# Editing a nanobody against a bacterial DUF192 protein

The surface this nanobody covers on its target, a bacterial DUF192 domain-containing protein, is made mostly of loops. One loop presents a tryptophan, a lysine and a stretch of accessible backbone, with a second loop, part of a strand and a helix completing the site. All structures and binding effects below are model predictions, and experiments might show something different.

Target sequence: MNVAGIELEIELATTPEEHILGLMYRDRLGDNEGMLFVFPKEKHLSFWMKDTRIPLSIAFINADGRIVQIESMKPYSLDTHVSREKAKYALEMNDGWFKTHKVKEDDMVKIPLTSDDKKMTGNAR

Starting nanobody: QVQLVESGGGLVQPGRSLRLSCAASGYILSLGVVAWYRQAPGKQRELVASIDPGDDTDYADSVKGRFTISRDNGKNTVYLQMNSLKPEDTAVYYCNVIQSSYWGQGTQVTVSS

Backbone model:
Amino acid sequence: MNVAGIELEIELATTPEEHILGLMYRDRLGDNEGMLFVFPKEKHLSFWMKDTRIPLSIAFINADGRIVQIESMKPYSLDTHVSREKAKYALEMNDGWFKTHKVKEDDMVKIPLTSDDKKMTGNAR
Amino acid sequence: QVQLVESGGGLVQPGRSLRLSCAASGYILSLGVVAWYRQAPGKQRELVASIDPGDDTDYADSVKGRFTISRDNGKNTVYLQMNSLKPEDTAVYYCNVIQSSYWGQGTQVTVSS
């Protein structure tokens, strides 16, 4: 995934269990490492930092790839961050990453395609 | 398909109680962190209470001692018991699985004389 001309090493969170776990219990995140949360439909998203040790910034992204909101999130905080507009994706990076790389609200990003959109799960007989 | 359905809202006088319910289908609520949010007109949604899979609970300072969140795993339902209601508790109340897109449609609570 490329953002602001930088190739990121992104973990995908595509299942409900992955969404809930997020980056909890992680001790560190590399400078250009992050997590992209992929949801099945555009909706308001809610995130928090319970059991999350790493300071993070989050970008809420709509289905068109437009960043609708960026927030900083404090470790261990139970304050919630709810997207003001509907979003389909959320990208978590180390706190300050978007500011350092001059990534702002209304910027467009390219979202990698998920295999879920292209695969049918077959039943074995 | 995951659906969350809130119920139990209504119009009540200050000092009275209400019990909200959040029933789920397509998702087992005991696997996630389930939260109640509220949104008053012209304001952002705010966290009211949460319950995790281990039954640890957390509350906003404004509701501590008055509200209690609980879970009935046999009914796949999470509750919010709201005691000593105040006019400032007036809002639409939503349940949500934290870090998900799973929201209910909301239930209106109005506290007025």
């Amino acid at each position: 995934m490329n953002v602001a001309g930088i190739e990121l090493e992104i973990e995908l969170a595509t299942t409900p269990e992955e969404h809930i776990l997020g980056l909890m219990y992680r001790d560190r995140l590399g400078d250009n490492e992050g997590m992209l949360f992929v949801f099945p439909k555009e909706k308001h998203l809610s995130f928090w930092m319970k059991d999350t040790r790493i300071p993070l910034s989050i970008a809420f992204i709509n289905a068109d790839g437009r960043i609708v909101q960026i927030e900083s999130m404090k470790p261990y905080s139970l304050d919630t961050h709810v997207s003001r507009e509907k979003a389909k994706y959320a990208l978590e990076m180390n706190d300050g990453w978007f500011k350092t790389h001059k990534v702002k609200e209304d910027d467009m990003v390219k979202i990698p395609l998920t295999s879920d959109d292209k695969k049918m799960t077959g039943n074995a007989r | 398909q995951v659906q969350l359905v809130e119920s139990g809202g209504g119009l009540v006088q200050p000092g009275r109680s209400l019990r909200l319910s959040c029933a789920a289908s397509g998702y087992i609520l005991s696997l996630g962190v389930v939260a109640w949010y509220r949104q008053a007109p012209g304001k952002q949604r705010e966290l009211v209470a949460s319950i995790d899979p281990g039954d640890d609970t957390d509350y906003a300072d404004s509701v501590k001692g008055r509200f209690t969140i609980s879970r009935d795993n046999g009914k796949n339902t999470v509750y919010l018991q709201m005691n000593s209601l105040k006019p400032e508790d007036t809002a639409v109340y939503y349940c949500n699985v934290i870090q998900s897109s799973y929201w209910g449609q909301g239930t209106q609570v109005t506290v007025s004389s």

Residues are numbered sequentially along each chain, not by an antibody scheme. Target residues are always labelled as such, and all others belong to the binder.

At the start, V33 of CDR1, S50 of CDR2, and I98 and Q99 of CDR3 gather around target W48. Q99 also hydrogen-bonds to the target's backbone, N96 hydrogen-bonds to target S46, and D52 forms a salt bridge with target K50. From the framework, Y37 and L47 rest on target T80, while W103 meets target H44. Each mutant is built on the best design so far, called the template, and compared with it.

## CDR2 and the flanks of CDR3

The S50L, S100Y, S101D mutant is predicted to bind far more weakly than the starting template. Beforehand, S50 lies against target W48, S100 grazes target F39 and H44 to S46, and S101 rests on target F39 and K43. The mutant cannot be placed reliably, so its contacts are unknown. Enlarging three serines may crowd the interface, but no single edit can be blamed.

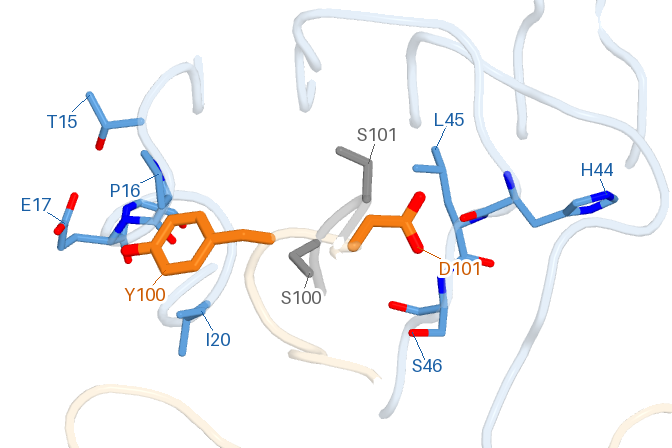
S101D and S100Y, laid onto the template's pose near target P16, E17, I20 and H44, with old side chains gray, new ones orange and target residues blue. These views use one predicted model apiece and draw its polar contacts as dashes; a bond that most other predictions lack is treated as absent in the text.

Introduced into the template, L31R, G54K and D58N produce a gain in predicted binding. Positions 31 and 54 have no steady target contact before or after, and N58 leans on target L78 as the aspartate does. Framework Q44 gains a contact with target R84. Every edit makes the binder more positive, so electrostatics may contribute, although the local contacts do not explain the gain. This mutant becomes the template.

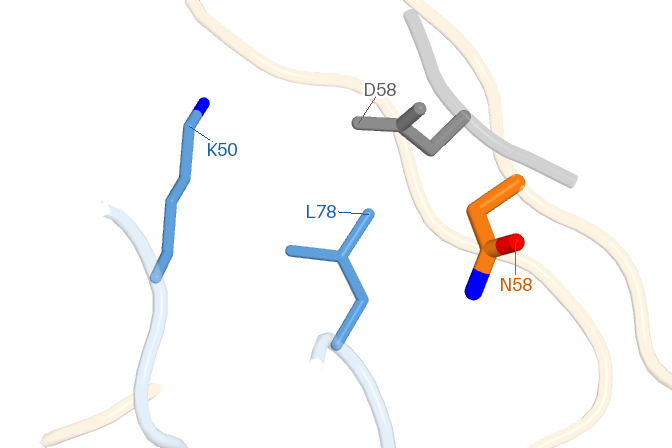
D58N beside target K50 and L78.

With Y27F, D52F and N96Y, the binder is expected to bind much less readily. In the template, Y27 only brushes target I20, but D52 pairs with target K50 and N96 hydrogen-bonds to target S46. No dependable binding arrangement emerges for the mutant. Phenylalanine cannot form the salt bridge, and two aromatic rings at polar sites offer a plausible reason for the loss.

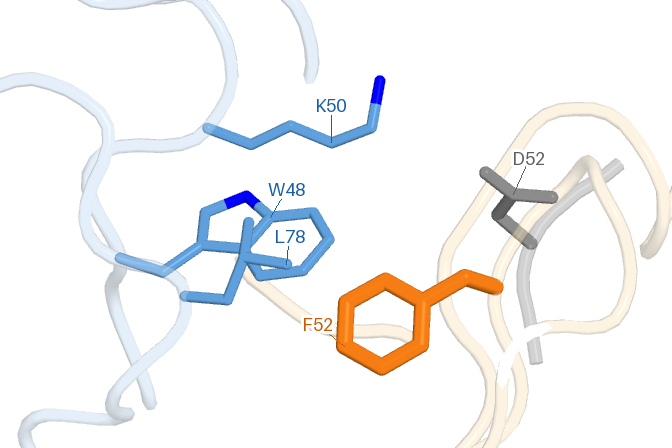
D52F with target W48, K50 and L78.

## Around the target's tryptophan loop

The V33W, N58F, Q99L mutant is predicted to show far weaker binding than the template. V33 ordinarily touches target W48, N58 touches target L78, and Q99 hydrogen-bonds to the backbone of target H19, I20 and W48. The mutant's position on the target is uncertain. Leucine lacks the amide for those bonds, and tryptophan may overfill position 33, though the effects cannot be separated.

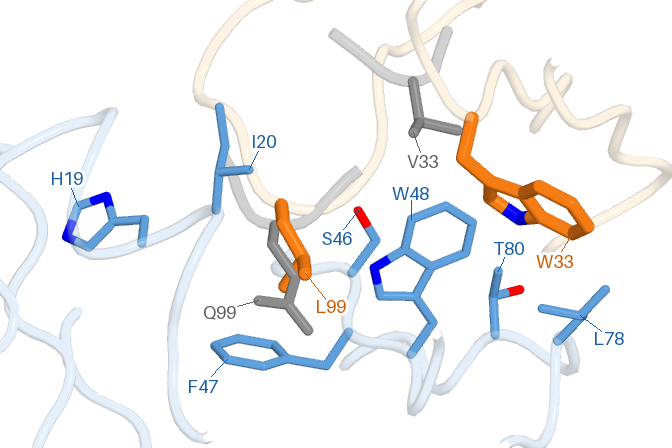
Q99L and V33W near target H19, I20, F47 and W48.

Together, Y27D, S50G and V97I produce a loss in computed binding. Position 27 gives up its faint contact with target I20, and position 50 its now marginal one with target W48. I97 skims target S46 just as valine does, while I98 gains contact with target F47. Such modest shifts leave the cause unclear, and the template stays.

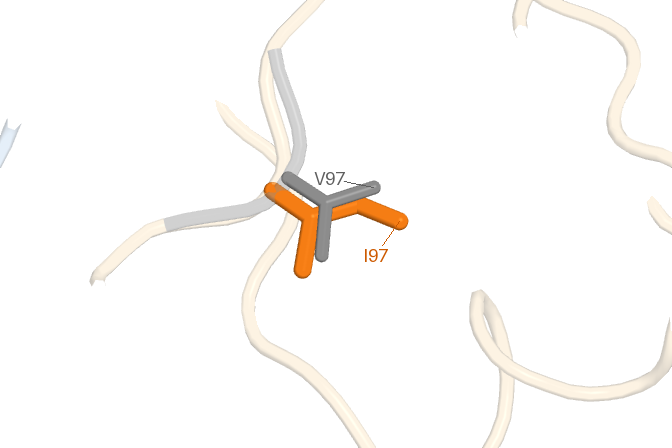
V97I, with no target residue close enough to be drawn.

Carrying S101G alone, the binder is predicted to bind about as before. Serine sits against target F39, whereas glycine makes only glancing contact with target K43, H44 and L45. The serine side chain therefore seems dispensable, but with no gain the template keeps it.

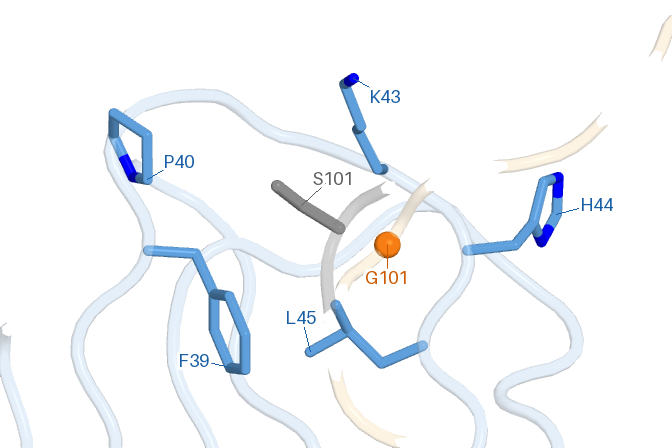
S101G among target F39, K43, H44 and L45.

The V97L, Q99M, S101W mutant is expected to bind far more weakly than the template. The residues replaced lie by target S46, the backbone around target H19 and W48, and target F39, respectively, and no trustworthy complex shows where their replacements go. Methionine approaches glutamine in length but cannot reproduce its side-chain hydrogen bonds. Tryptophan may also be too large for position 101.

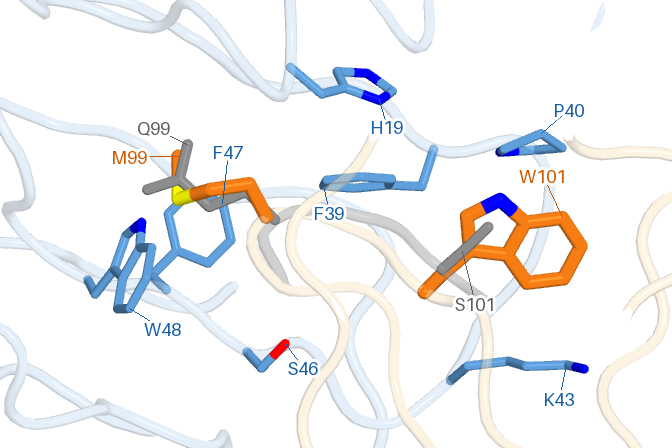
Q99M and S101W near target H19, F39, K43 and W48.

On its own, N96H produces a loss in predicted binding. Histidine hydrogen-bonds to target S46 just as asparagine does, so the contacts do not account for the difference. Perhaps the ring fits less comfortably than the compact amide: keeping a hydrogen bond does not guarantee an equally good fit.

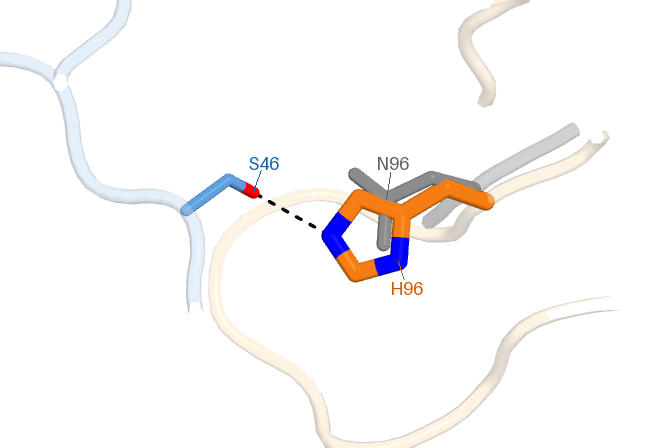
N96H next to target S46.

Given V33A, the binder is modelled as binding much more readily. Both valine and alanine contact target W48, so the partner is unchanged. A reasonable inference is that removing two methyl groups lets the large indole ring settle better against the binder while retaining a nonpolar contact. This isolated edit is carried into the template.

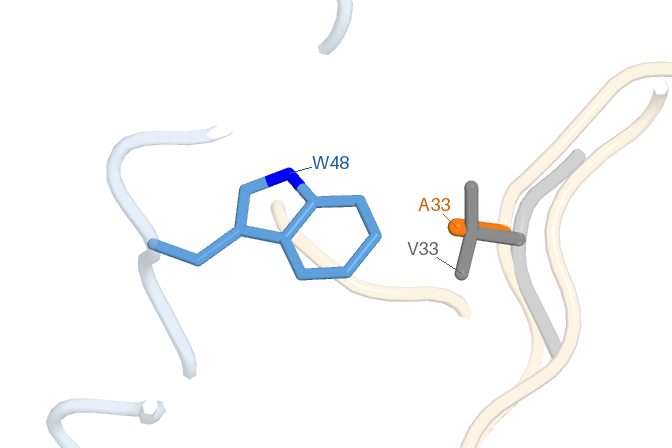
V33A beside target W48.

## CDR3 beside target F39 and K43

The N96H, I98M, S101Q mutant is predicted to show far weaker binding than the new template. There, N96 bonds to target S46, I98 nestles against target F47 and W48, and S101 meets target K43. The mutant has no well-defined placement. N96H is already unfavorable alone in the previous template, and the longer, more flexible side chains at 98 and 101 may add to the cost.

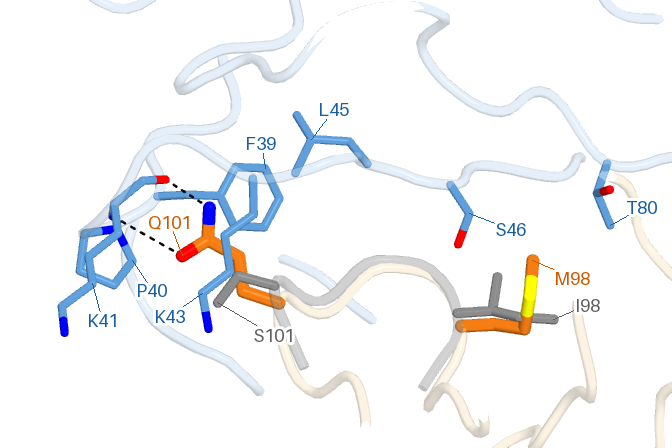
S101Q and I98M near target F39, K43, S46 and T80.

Introduced alone, S101R produces a large loss in computed binding. The residue trades its contact with target K43 for one with target P40, and Q99 gains a hydrogen bond to the backbone of target I20. Arginine's bulk, or its positive charge near the target lysine, may outweigh these new contacts. Set beside the neutral glycine result, this suggests that position 101 accepts trimming more easily than growth.

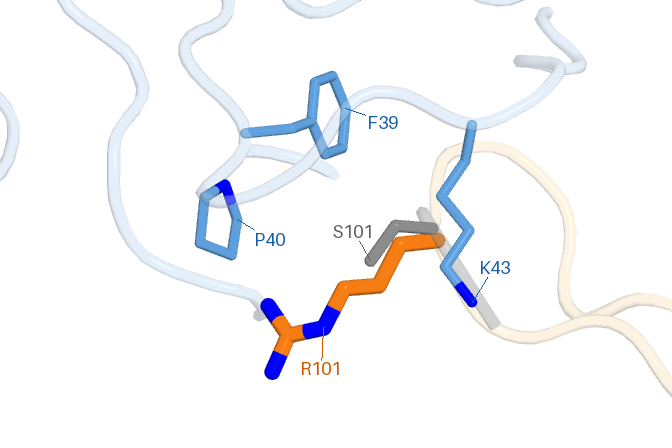
S101R with target F39, P40 and K43.

With S50I, S101N and Y102P, the binder is expected to engage the target far less readily. I50 presses more fully on target W48, N101 has no steady contact, and position 102 shifts from grazing target P16 to meeting target K43. Y27 gains contact with target I20, but framework Y37 loses target S46 and T80, and L47 also loses target T80. The binder may be shifting so that local gains come at the framework's expense.

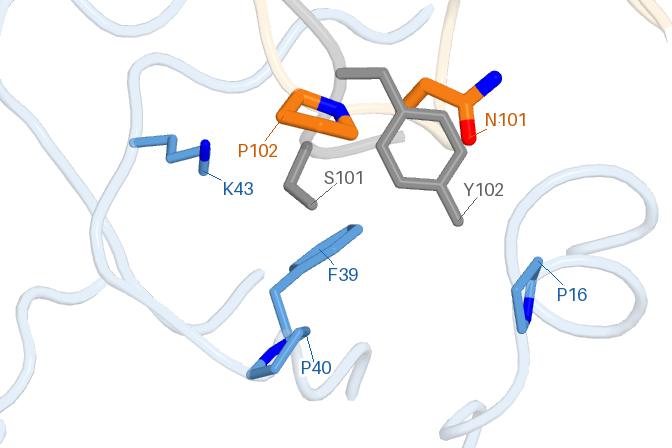
S101N and Y102P near target P16, F39 and K43.

## Between the target's helix and tryptophan

The A33P, D52E, N96E mutant is predicted to bind more weakly than the template. P33 keeps target W48 and adds target I20, E52 keeps the salt bridge and adds target W48, and E96 still bonds to target S46. Q99 gains a backbone hydrogen bond to that serine, while Y37 loses touch with it. These mostly retained or added contacts do not explain the loss. Proline's rigidity or the new charge at 96 could be responsible.

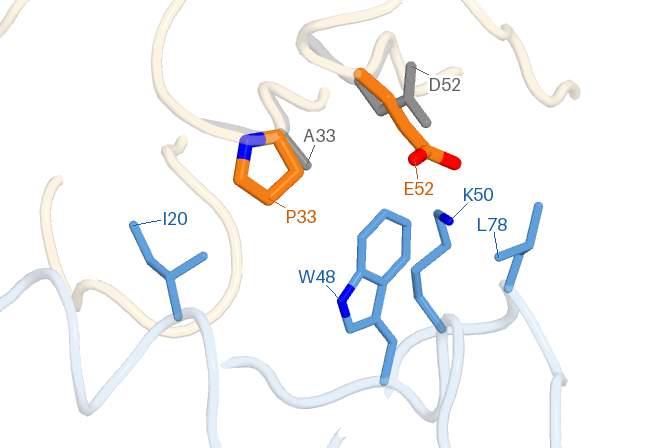
D52E and A33P with target I20, W48 and K50.

Added to the template, D55G, S100T and S101G produce a gain in predicted binding. Position 55 has no steady contact in either form. Where S100 only skims target F39 and L45, T100 rests against target I20. G101 loosens the contact with target K43, and Y37 loses target S46. Since S101G alone is neutral in an earlier template, threonine's extra methyl group or the removal of a negative charge may matter, but neither is isolated. All three edits are carried forward.

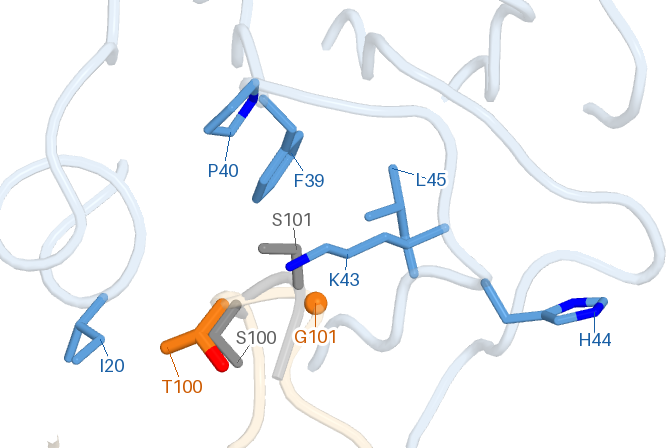
S101G and S100T near target I20, F39, K43 and L45.

Bearing I98H, Q99M and T100F, the binder is modelled as binding much less readily. In the template, this stretch covers target I20, F47 and W48 and hydrogen-bonds to the target's backbone. The mutant yields no credible bound arrangement. A polar ring at 98, a missing amide at 99 and added bulk at 100 could each disturb the fit.

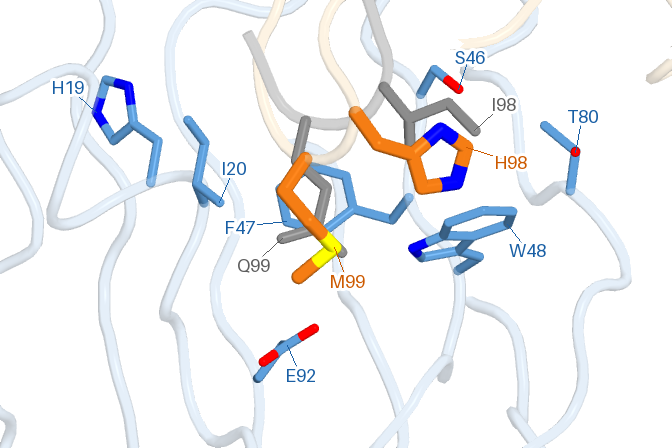
Q99M and I98H among target H19, I20, S46, F47 and W48.

The Q99F mutant is expected to show far weaker binding than the template. Phenylalanine contacts target H19, I20, F47 and W48, and the main-chain hydrogen bond with target S46 survives. However, glutamine's bonds to the backbone of target H19 and W48 disappear, as do the contacts of T100 with target I20 and Q44 with target R84. This single edit suggests that nonpolar contact cannot replace an amide that satisfies the target's polar backbone groups.

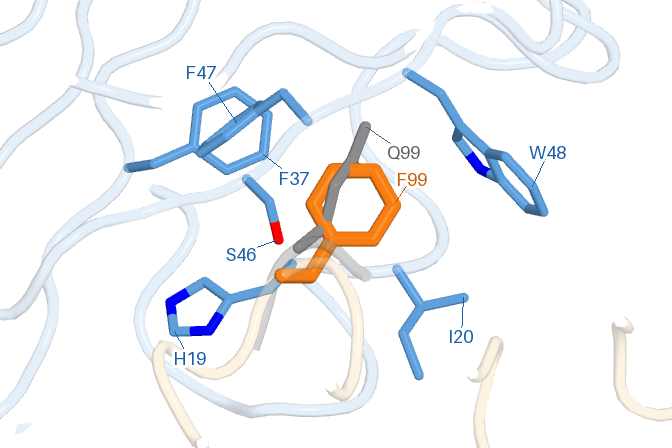
Q99F surrounded by target H19, I20, F37, F47 and W48.

Introduced together, N96Y, V97P and Y102R produce a large loss in predicted binding. N96 normally bonds to target S46, with V97 lightly touching the same residue and Y102 brushing target P16. The mutant's placement is too uncertain to describe new contacts. Tyrosine may crowd position 96, consistent with the histidine result, and proline may distort the base of CDR3.

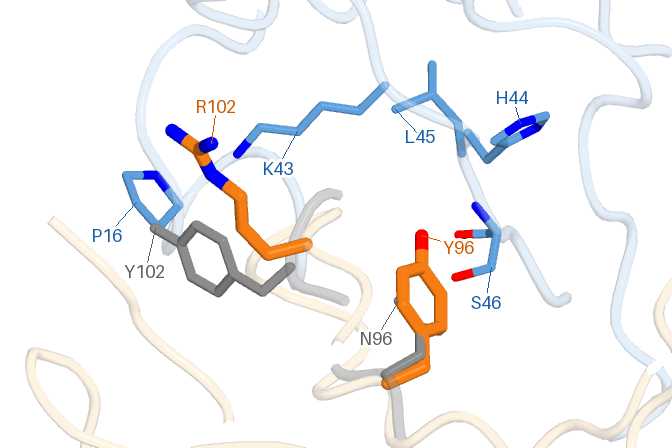
N96Y and Y102R, laid onto the template's pose near target P16, K43, H44 and S46.

## The whole interface

The best design overall carries L31R, V33A, G54K, D55G, D58N, S100T and S101G. It is predicted to bind far better than the starting nanobody, and its interface is modelled with confidence.

Final nanobody: QVQLVESGGGLVQPGRSLRLSCAASGYILSRGAVAWYRQAPGKQRELVASIDPKGDTNYADSVKGRFTISRDNGKNTVYLQMNSLKPEDTAVYYCNVIQTGYWGQGTQVTVSS

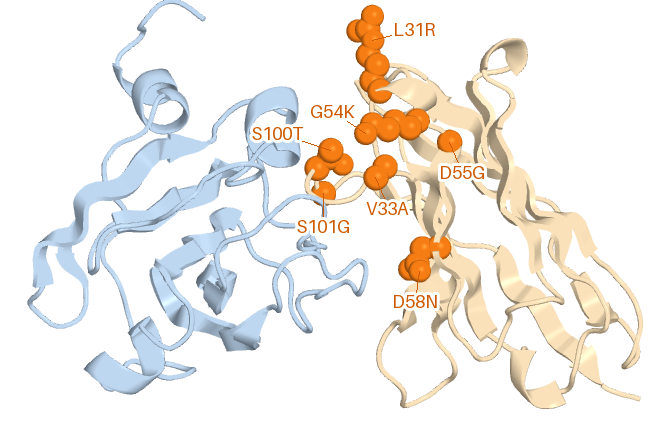
The whole final complex, with the target pale blue, the binder pale orange and side chains that differ from the start as orange spheres.

For this target, the predictions favor a polar anchor surrounded by closely fitting nonpolar contacts. Glutamine at 99 bonds to the backbone of target H19 and W48 while its main chain pairs with target S46. Asparagine at 96 supplies a compact partner for target S46, and an acidic residue at 52 pairs with target K50. Target W48 is best served by a small alanine at 33, alongside isoleucine at 98.

Around that core, the favored design has threonine at 100 against target I20, asparagine at 58 against target L78, and a more positive surface, although these features only arrive in combinations. Position 101 suits glycine or serine. The framework also carries part of the interface, with Y37 and L47 on target T80, R45 and W103 on target H44, and Q44 on target R84.

The predictions argue against replacing the amide at 99 with a hydrophobic group, putting a ring at 96, adding bulk at 33 or 101, or gaining loop contacts at the cost of those made by the framework.